# Reshaping a minibinder against a Peptidase S74 domain-containing protein

The target was a Peptidase S74 domain-containing protein from a Verrucomicrobiota bacterium, and the starting design was a 91-residue minibinder. Every structure and binding outcome described here was computed rather than measured.

Target sequence: MDRASEAILALQPVTFRYKKDLDPERLSQFGLVAEEVEKVSRDLVAYDDQGKPYSVRYEAVNAMLLNEFLKAHRKMEEQEANIAQLKATITKQEAVNAEQQKAMEAFAARLNEQAAQIQKMGAQLSAGRVRFAAASGLQASEFSTQIVTDNR

Starting binder: GIRVIDDIDAGQASPSLTPREPPPGVDVDRLRLVPVLALDDDVPPSGYVLVPEGADPLDPAAPVLIIESDQRIPPAVLEYHADVFRRRLRR

Structure prediction before any mutation:
Amino acid sequence: MDRASEAILALQPVTFRYKKDLDPERLSQFGLVAEEVEKVSRDLVAYDDQGKPYSVRYEAVNAMLLNEFLKAHRKMEEQEANIAQLKATITKQEAVNAEQQKAMEAFAARLNEQAAQIQKMGAQLSAGRVRFAAASGLQASEFSTQIVTDNR
Amino acid sequence: GIRVIDDIDAGQASPSLTPREPPPGVDVDRLRLVPVLALDDDVPPSGYVLVPEGADPLDPAAPVLIIESDQRIPPAVLEYHADVFRRRLRR
Repeated sequence: MDRASEAILALQPVTFRYKKDLDPERLSQFGLVAEEVEKVSRDLVAYDDQGKPYSVRYEAVNAMLLNEFLKAHRKMEEQEANIAQLKATITKQEAVNAEQQKAMEAFAARLNEQAAQIQKMGAQLSAGRVRFAAASGLQASEFSTQIVTDNR
Repeated sequence: GIRVIDDIDAGQASPSLTPREPPPGVDVDRLRLVPVLALDDDVPPSGYVLVPEGADPLDPAAPVLIIESDQRIPPAVLEYHADVFRRRLRR
């Protein structure tokens, strides 16, 4: 039943007018074309005495349509629940990202502080070498003092 | 949008057809097409029944074919479906 009713998804509704010799008023009507319905499912048509499709079993189409509507409705409910769960996950991830950004900012500030301390130690070492040279009677230009800067 | 078909034949799009088992010995050539559910002269009938000649069309057991539509059924389309049903009964 569930898979049999899926066939109606291939049906194509039409607006049609009968030939003028059949309907001189040429009224526009809704319906299904029996030959097109036959291509979808032979069970949905009745045949004339020559084996040609001549009538659509609309009562069967209605029942199959209701079944497909109920299936689509259930799927929509599942998708709404999935969307709600995804929205909750996004909210949680946004909070985690905000905490990670705070941690990264704190870590960057600590790295900058450590880099400043390393620069101070280098300046103090260079100043100590100048004072040592002056206290021992050596000129500061006689010592090669190099501070190796960190690569990026 | 809905696809539009012009100049359709009677058998390609059809009213709702509800066949009934005919009584024994029914004369296929004496079946008459009678409108039903016409409440007054200004309202077209929404249904037609094929009944044996002489049977009461308001008797729920009389019809051998019930033809219904939400929309107007042209007389030539009605006759087409009645004729197809008569031919099927002859077989």

The binder's N-terminal stretch ran along the target's T15 to K19, held by backbone hydrogen bonds and flanked by salt bridges. Binder residues 71 to 77 lay against target Y18 and the loop beyond it, while the C-terminal helix crossed target D48, D49 and Y54. Each trial made substitutions in the incumbent, the best binder so far.

## Trial 1: I5->V/D7->Y

Binder I5 rested on target V14, D7 formed a salt bridge with target R26, and both hydrogen-bonded to the target's backbone. Checked in silico, the pair looked like a wash. V5 kept the same contacts, and Y7 lay against R26 in place of the bridge. The backbone bonds survived, which may explain the tolerance.

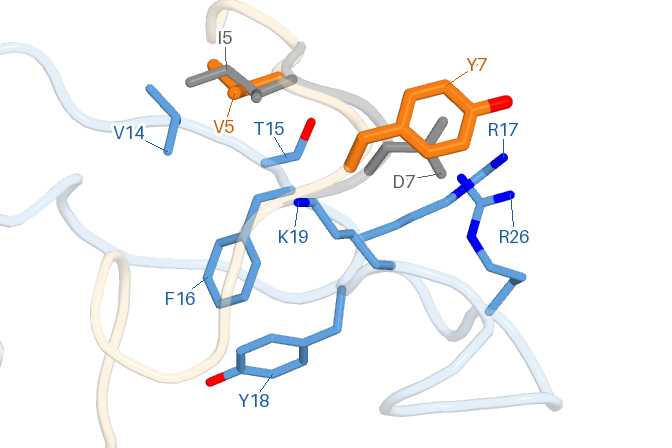
I5->V/D7->Y near target V14, R17 and R26, with old side chains gray, new ones orange and target residues blue. These views use one predicted model apiece and draw its polar contacts as dashes; only those that persist from model to model count as bonds in the text.

## Trial 2: I8->Y/Q71->R/A76->D

Binder I8 packed against target F16 and Y18, Q71 against target Q29, and A76 against target L22. So edited, the binder was predicted to bind far less strongly. No reliable pose emerged. Tyrosine may have crowded the aromatic patch, or aspartate may have suited L22 poorly, but neither was tested alone.

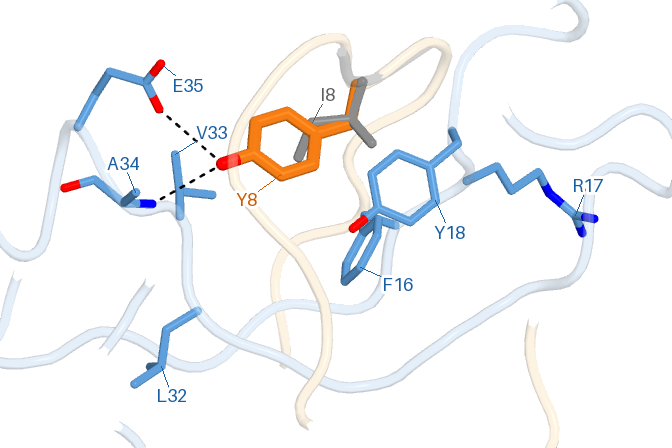
I8->Y beside target F16, R17 and Y18.

## Trial 3: A10->I/Q12->W/R87->H

Binder A10 grazed target Y18 and L22, Q12 made a backbone bond with target A34, and R87 paired with target D49. Following these substitutions, predicted binding was worse than the incumbent's. The model could not place the binder with confidence, so added bulk and the removal of R87's charge both remained possible causes.

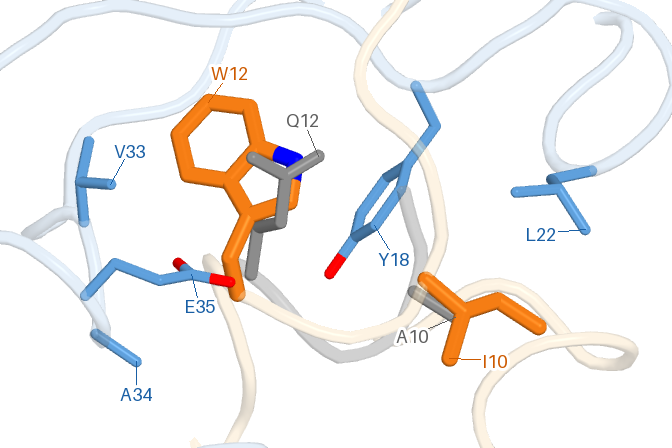
Q12->W/A10->I near target Y18, L22 and A34.

## Trial 4: P74->N/V84->N

Binder P74 sat against target Y18 and D23, and V84 against target D48 and Y54. Next to the incumbent, this variant was predicted to bind worse. Two nonpolar side chains had become polar, but the pose was too uncertain to show whether that was the reason.

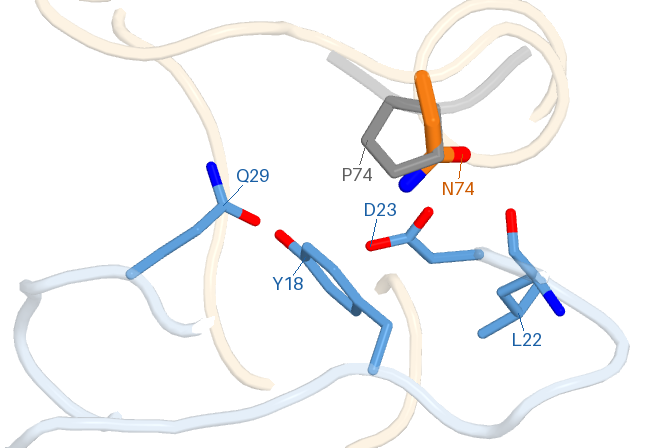
P74->N near target Y18 and D23.

## Trial 5: R88->Y

Binder R88 hydrogen-bonded to the backbone of target Y47. The computed binding call for tyrosine here was no change. Y88 only brushed target D49, binder R87 stopped packing against that residue, and binder S16 met target Y58. The arginine's hydrogen bond therefore seemed dispensable.

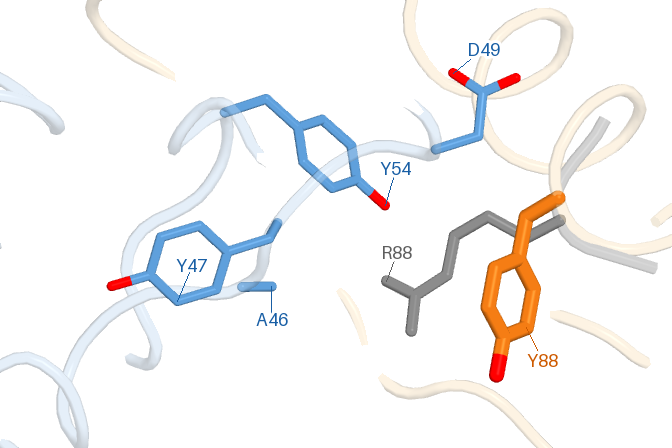
R88->Y near target Y47, D49 and Y54.

## Trial 6: I2->L/D9->E

Binder I2 covered target V14, T15 and F30, while D9 formed a salt bridge with target K19. In silico, the pair came out about even with the incumbent. L2 also reached target P13, and E9 kept the bridge. Both substitutions preserved the original chemistry, probably explaining why so little moved.

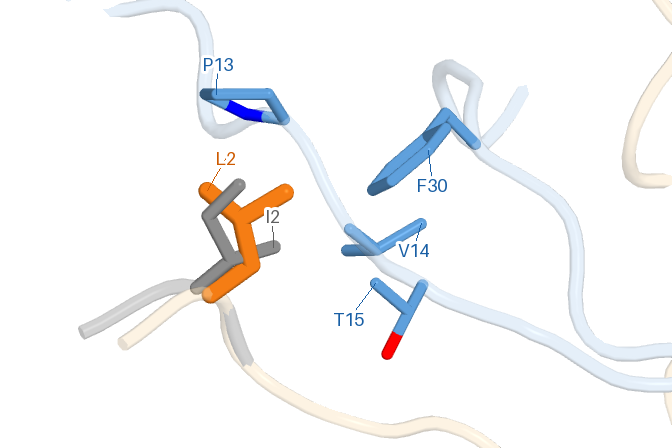
I2->L beside target P13, V14, T15 and F30.

## Trial 7: D6->G/Q12->L/R87->A

Binder D6 and R87 formed salt bridges with target R26 and D49, respectively, and Q12 bonded to the backbone of target A34. With these substitutions, the binder was expected to bind less strongly. Its placement was uncertain. Removing both charges was a plausible cost, as was glycine's flexibility within a strand.

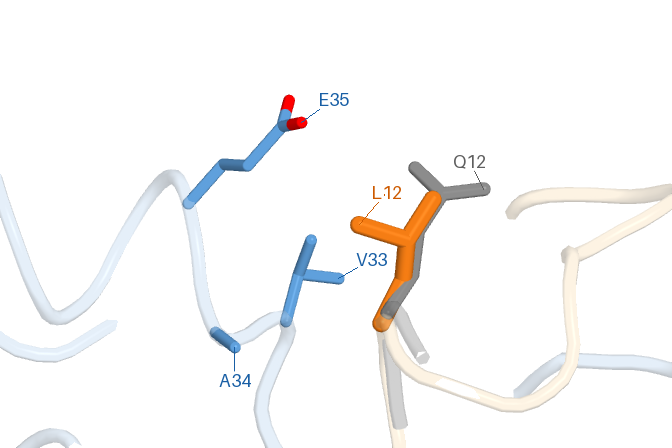
Q12->L near target V33, A34 and E35.

## Trial 8: I2->M/I8->S/A76->V

Binder I2 lay on target V14, T15 and F30, I8 on target F16 and Y18, and A76 on target L22. After this change, the target was predicted to be bound worse than by the incumbent. No dependable pose was found. Small, polar serine would cover the aromatic rings poorly, although the other substitutions could have contributed.

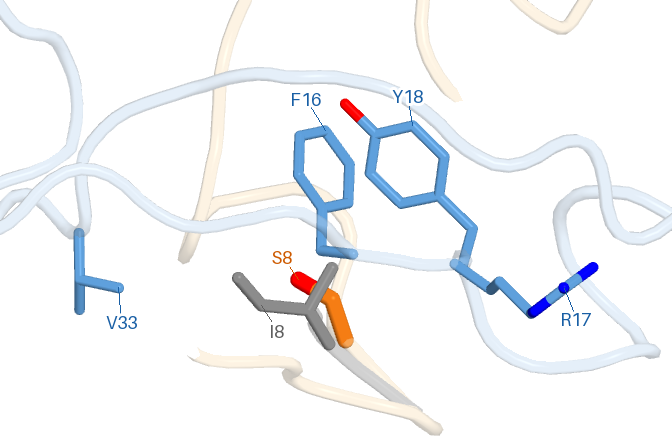
I8->S beside target F16 and Y18.

## Trial 9: A13->I

Binder A13 touched target F16, and its backbone hydrogen-bonded to target Y18. Compared with the incumbent, the variant was predicted to bind better. I13 kept both contacts and extended to target G31, L32 and V33, apparently filling hydrophobic space that alanine left open. This seemed to outweigh contacts lost at binder R72, V84 and R87. The variant became the incumbent.

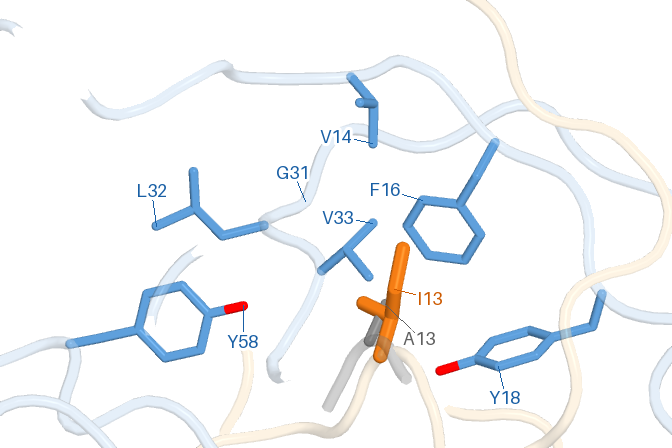
A13->I among target F16, G31, L32 and V33.

## Trial 10: P74->A/V84->N

Binder P74 leaned on target Y18 and D23, while V84 now only skimmed target D48 and Y54. The predicted call was no change in binding, and the incumbent stayed. A74 touched only D23, and N84 remained marginal. Unlike trial 4, this design tolerated N84, but both position 74 and the parent design differed.

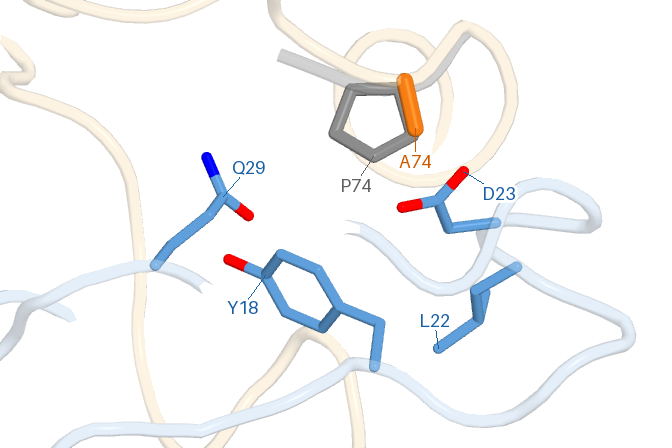
P74->A near target Y18 and D23.

## Trial 11: L37->E/R88->L

Binder L37 had no lasting target contact, and R88 by now only grazed target Y47, D49 and Y54. Checked in silico, the pair looked like an upgrade, and both substitutions were carried forward. L88 settled against target D48, D49 and Y54, and binder V84 and R87 regained their packing. Leucine may have seated the helix more snugly, though an indirect effect of E37, still out of contact, could not be excluded.

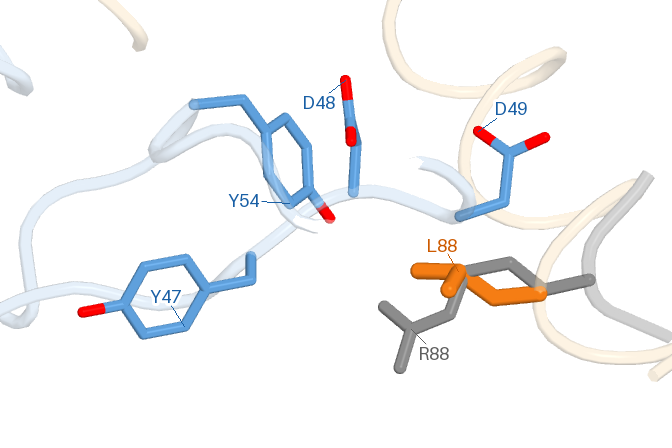
R88->L beside target D48, D49 and Y54.

## Trial 12: I2->L/R3->Q/D7->W

Binder I2 packed against target V14, T15 and F30, while R3 and D7 formed salt bridges with target E36 and R26. Edited this way, the binder was predicted to bind about as strongly, so nothing was kept. Both bridges disappeared, but the backbone bonds held, L2 reached target P13, and W7 rested on target K19. The new packing may have compensated, or those bridges may have added little.

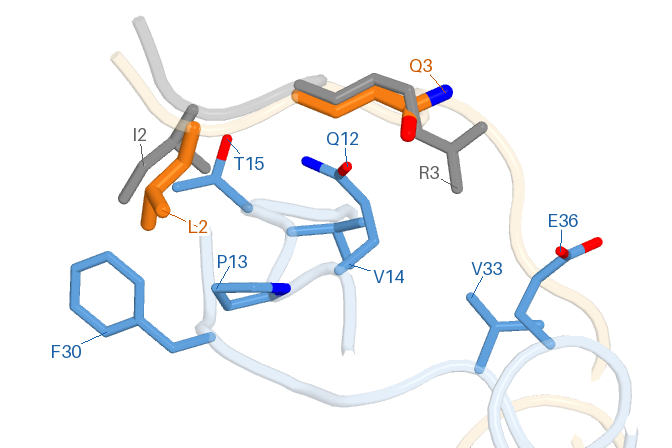
R3->Q/I2->L near target P13, V14, F30 and E36.

## Trial 13: I13->A/L17->N

Binder I13 packed against target F16, L32 and V33, and L17 against target Y54 and S55. Following these substitutions, modelled binding fell below the incumbent's. A13 retained only F16. N17 hydrogen-bonded to S55 but left Y54, suggesting that a polar bond did not make up for hydrophobic packing lost at the two positions.

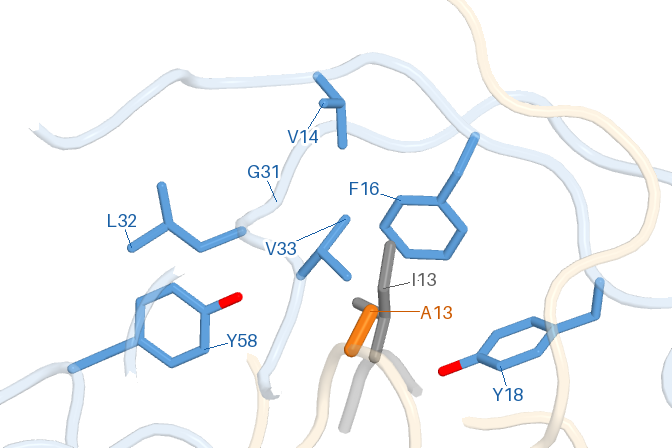
I13->A among target F16, L32 and V33.

## Trial 14: A10->M/Q12->N

Binder A10 now rested on target L22, and Q12 still bonded to the backbone of target A34. Beside the incumbent, the variant was predicted to bind worse. N12 added a hydrogen bond to target E35 and packing on target Y54, but M10 left L22, as did binder A76. Uncovering that leucine may have cost more than the new contacts returned.

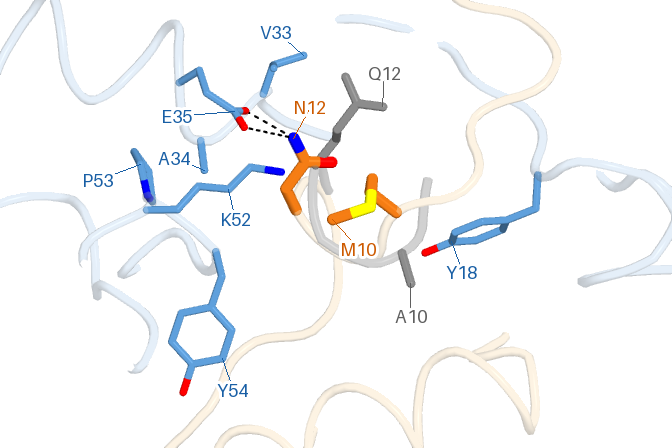
Q12->N/A10->M near target Y18, A34, E35 and Y54.

## Trial 15: D9->Q/I13->G/L88->M

Binder D9 paired with target K19, I13 lay against target F16, L32 and V33, and L88 against target D48, D49 and Y54. The computed binding call was a loss. M88 kept leucine's contacts, but Q9 gave up the salt bridge and G13 hardly reached the target. Either change, or both, could have been responsible.

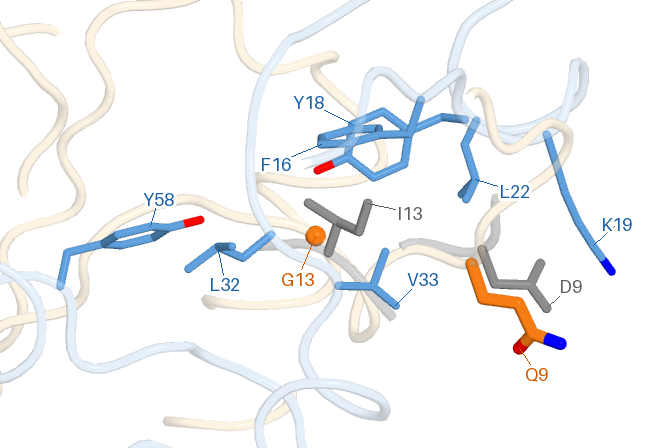
I13->G/D9->Q near target F16, K19, L32 and V33.

## Trial 16: V4->E/I13->A/P75->D

Binder V4 just brushed target T15, I13 contacted target F16, L32 and V33, and P75 had no consistent partner. In silico, the set looked like a wash, leaving the incumbent in place. A13 lost L32 and V33 but kept its backbone bond to target Y18, and neither acid gained a contact. The contacts did not explain the tie, which suggested that isoleucine's advantage depended on the surrounding sequence.

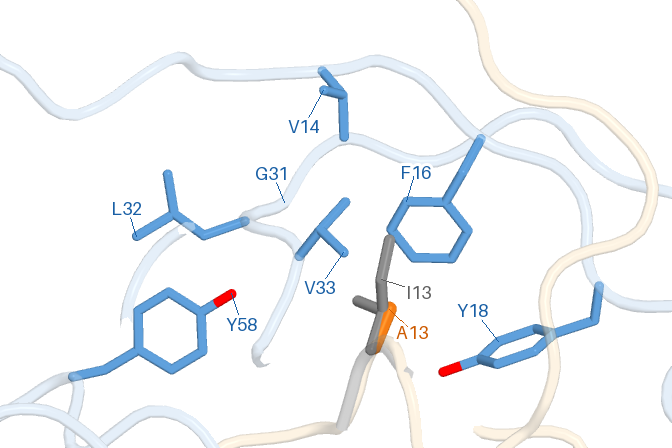
I13->A near target F16, Y18, L32 and V33.

## Trial 17: V43->H/L58->D/P74->A

Binder V43 and L58 made no regular contact with the target, while P74 touched target Y18 and D23. With all three replaced, the binder was predicted to bind more strongly, and it became the incumbent. H43 and D58 stayed out of contact, and A74 touched only D23. Binder Q71 shifted from target F30 to L27, and R72 packed against target E25. These small rearrangements did not clearly explain the gain, and no substitution could be credited alone.

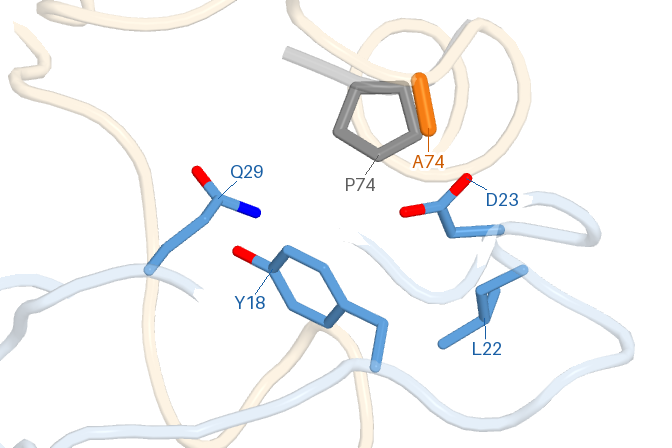
P74->A beside target Y18, L22 and D23.

## Trial 18: I13->A/L17->S

Binder I13 sat against target F16, L32 and V33, and L17 against target Y54. Following this pair, predicted binding was far worse than the incumbent's. A13 lost L32 and V33, S17 traded Y54 for a backbone hydrogen bond to target S55, and binder S14 lost its hold on S55. Since A13 had been tolerated in trial 16, losing L17, alone or together with I13, was the likelier cause.

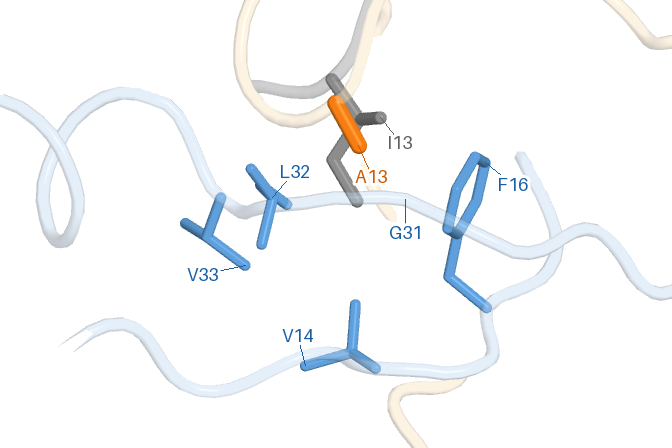
I13->A near target F16, G31, L32 and V33.

## The final design

The best design came from trial 17 and carried A13->I/L37->E/V43->H/L58->D/P74->A/R88->L. It was predicted to bind far better than the start, with a confidently modelled interface.

Final binder: GIRVIDDIDAGQISPSLTPREPPPGVDVDRLRLVPVEALDDDHPPSGYVLVPEGADPDDPAAPVLIIESDQRIAPAVLEYHADVFRRLLRR

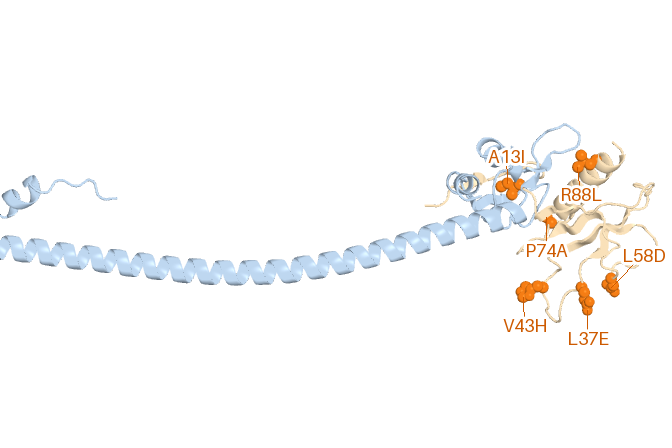
The whole final complex, with the target pale blue, the binder pale orange and side chains that differ from the start as orange spheres.

## What this target wants

The predictions favored backbone pairing along target T15 to K19, through binder positions 3, 5, 7 and 8, supported by hydrophobic side chains. The clearest single gain was isoleucine at binder 13, against target F16, L32 and V33. The best design also kept I8 on target F16 and Y18, L17 on target Y54, and alanines at 10 and 76 over target L22. Leucine at 88 appeared to suit the surface around target D48 and D49.

Binder positions 2 and 5 accepted similar aliphatic residues, and the charges at 3 and 7 were replaceable. The salt bridges from binder 6, 9 and 87 to target R26, K19 and D49 looked safer to keep, since every variant that removed one of those charges was predicted to bind worse.

The predictions argued against tyrosine or serine at binder 8, bulk at 10, and replacing Q12. Those warnings all came from combined substitutions, as did the most direct one: avoid shrinking position 13 while making position 17 polar.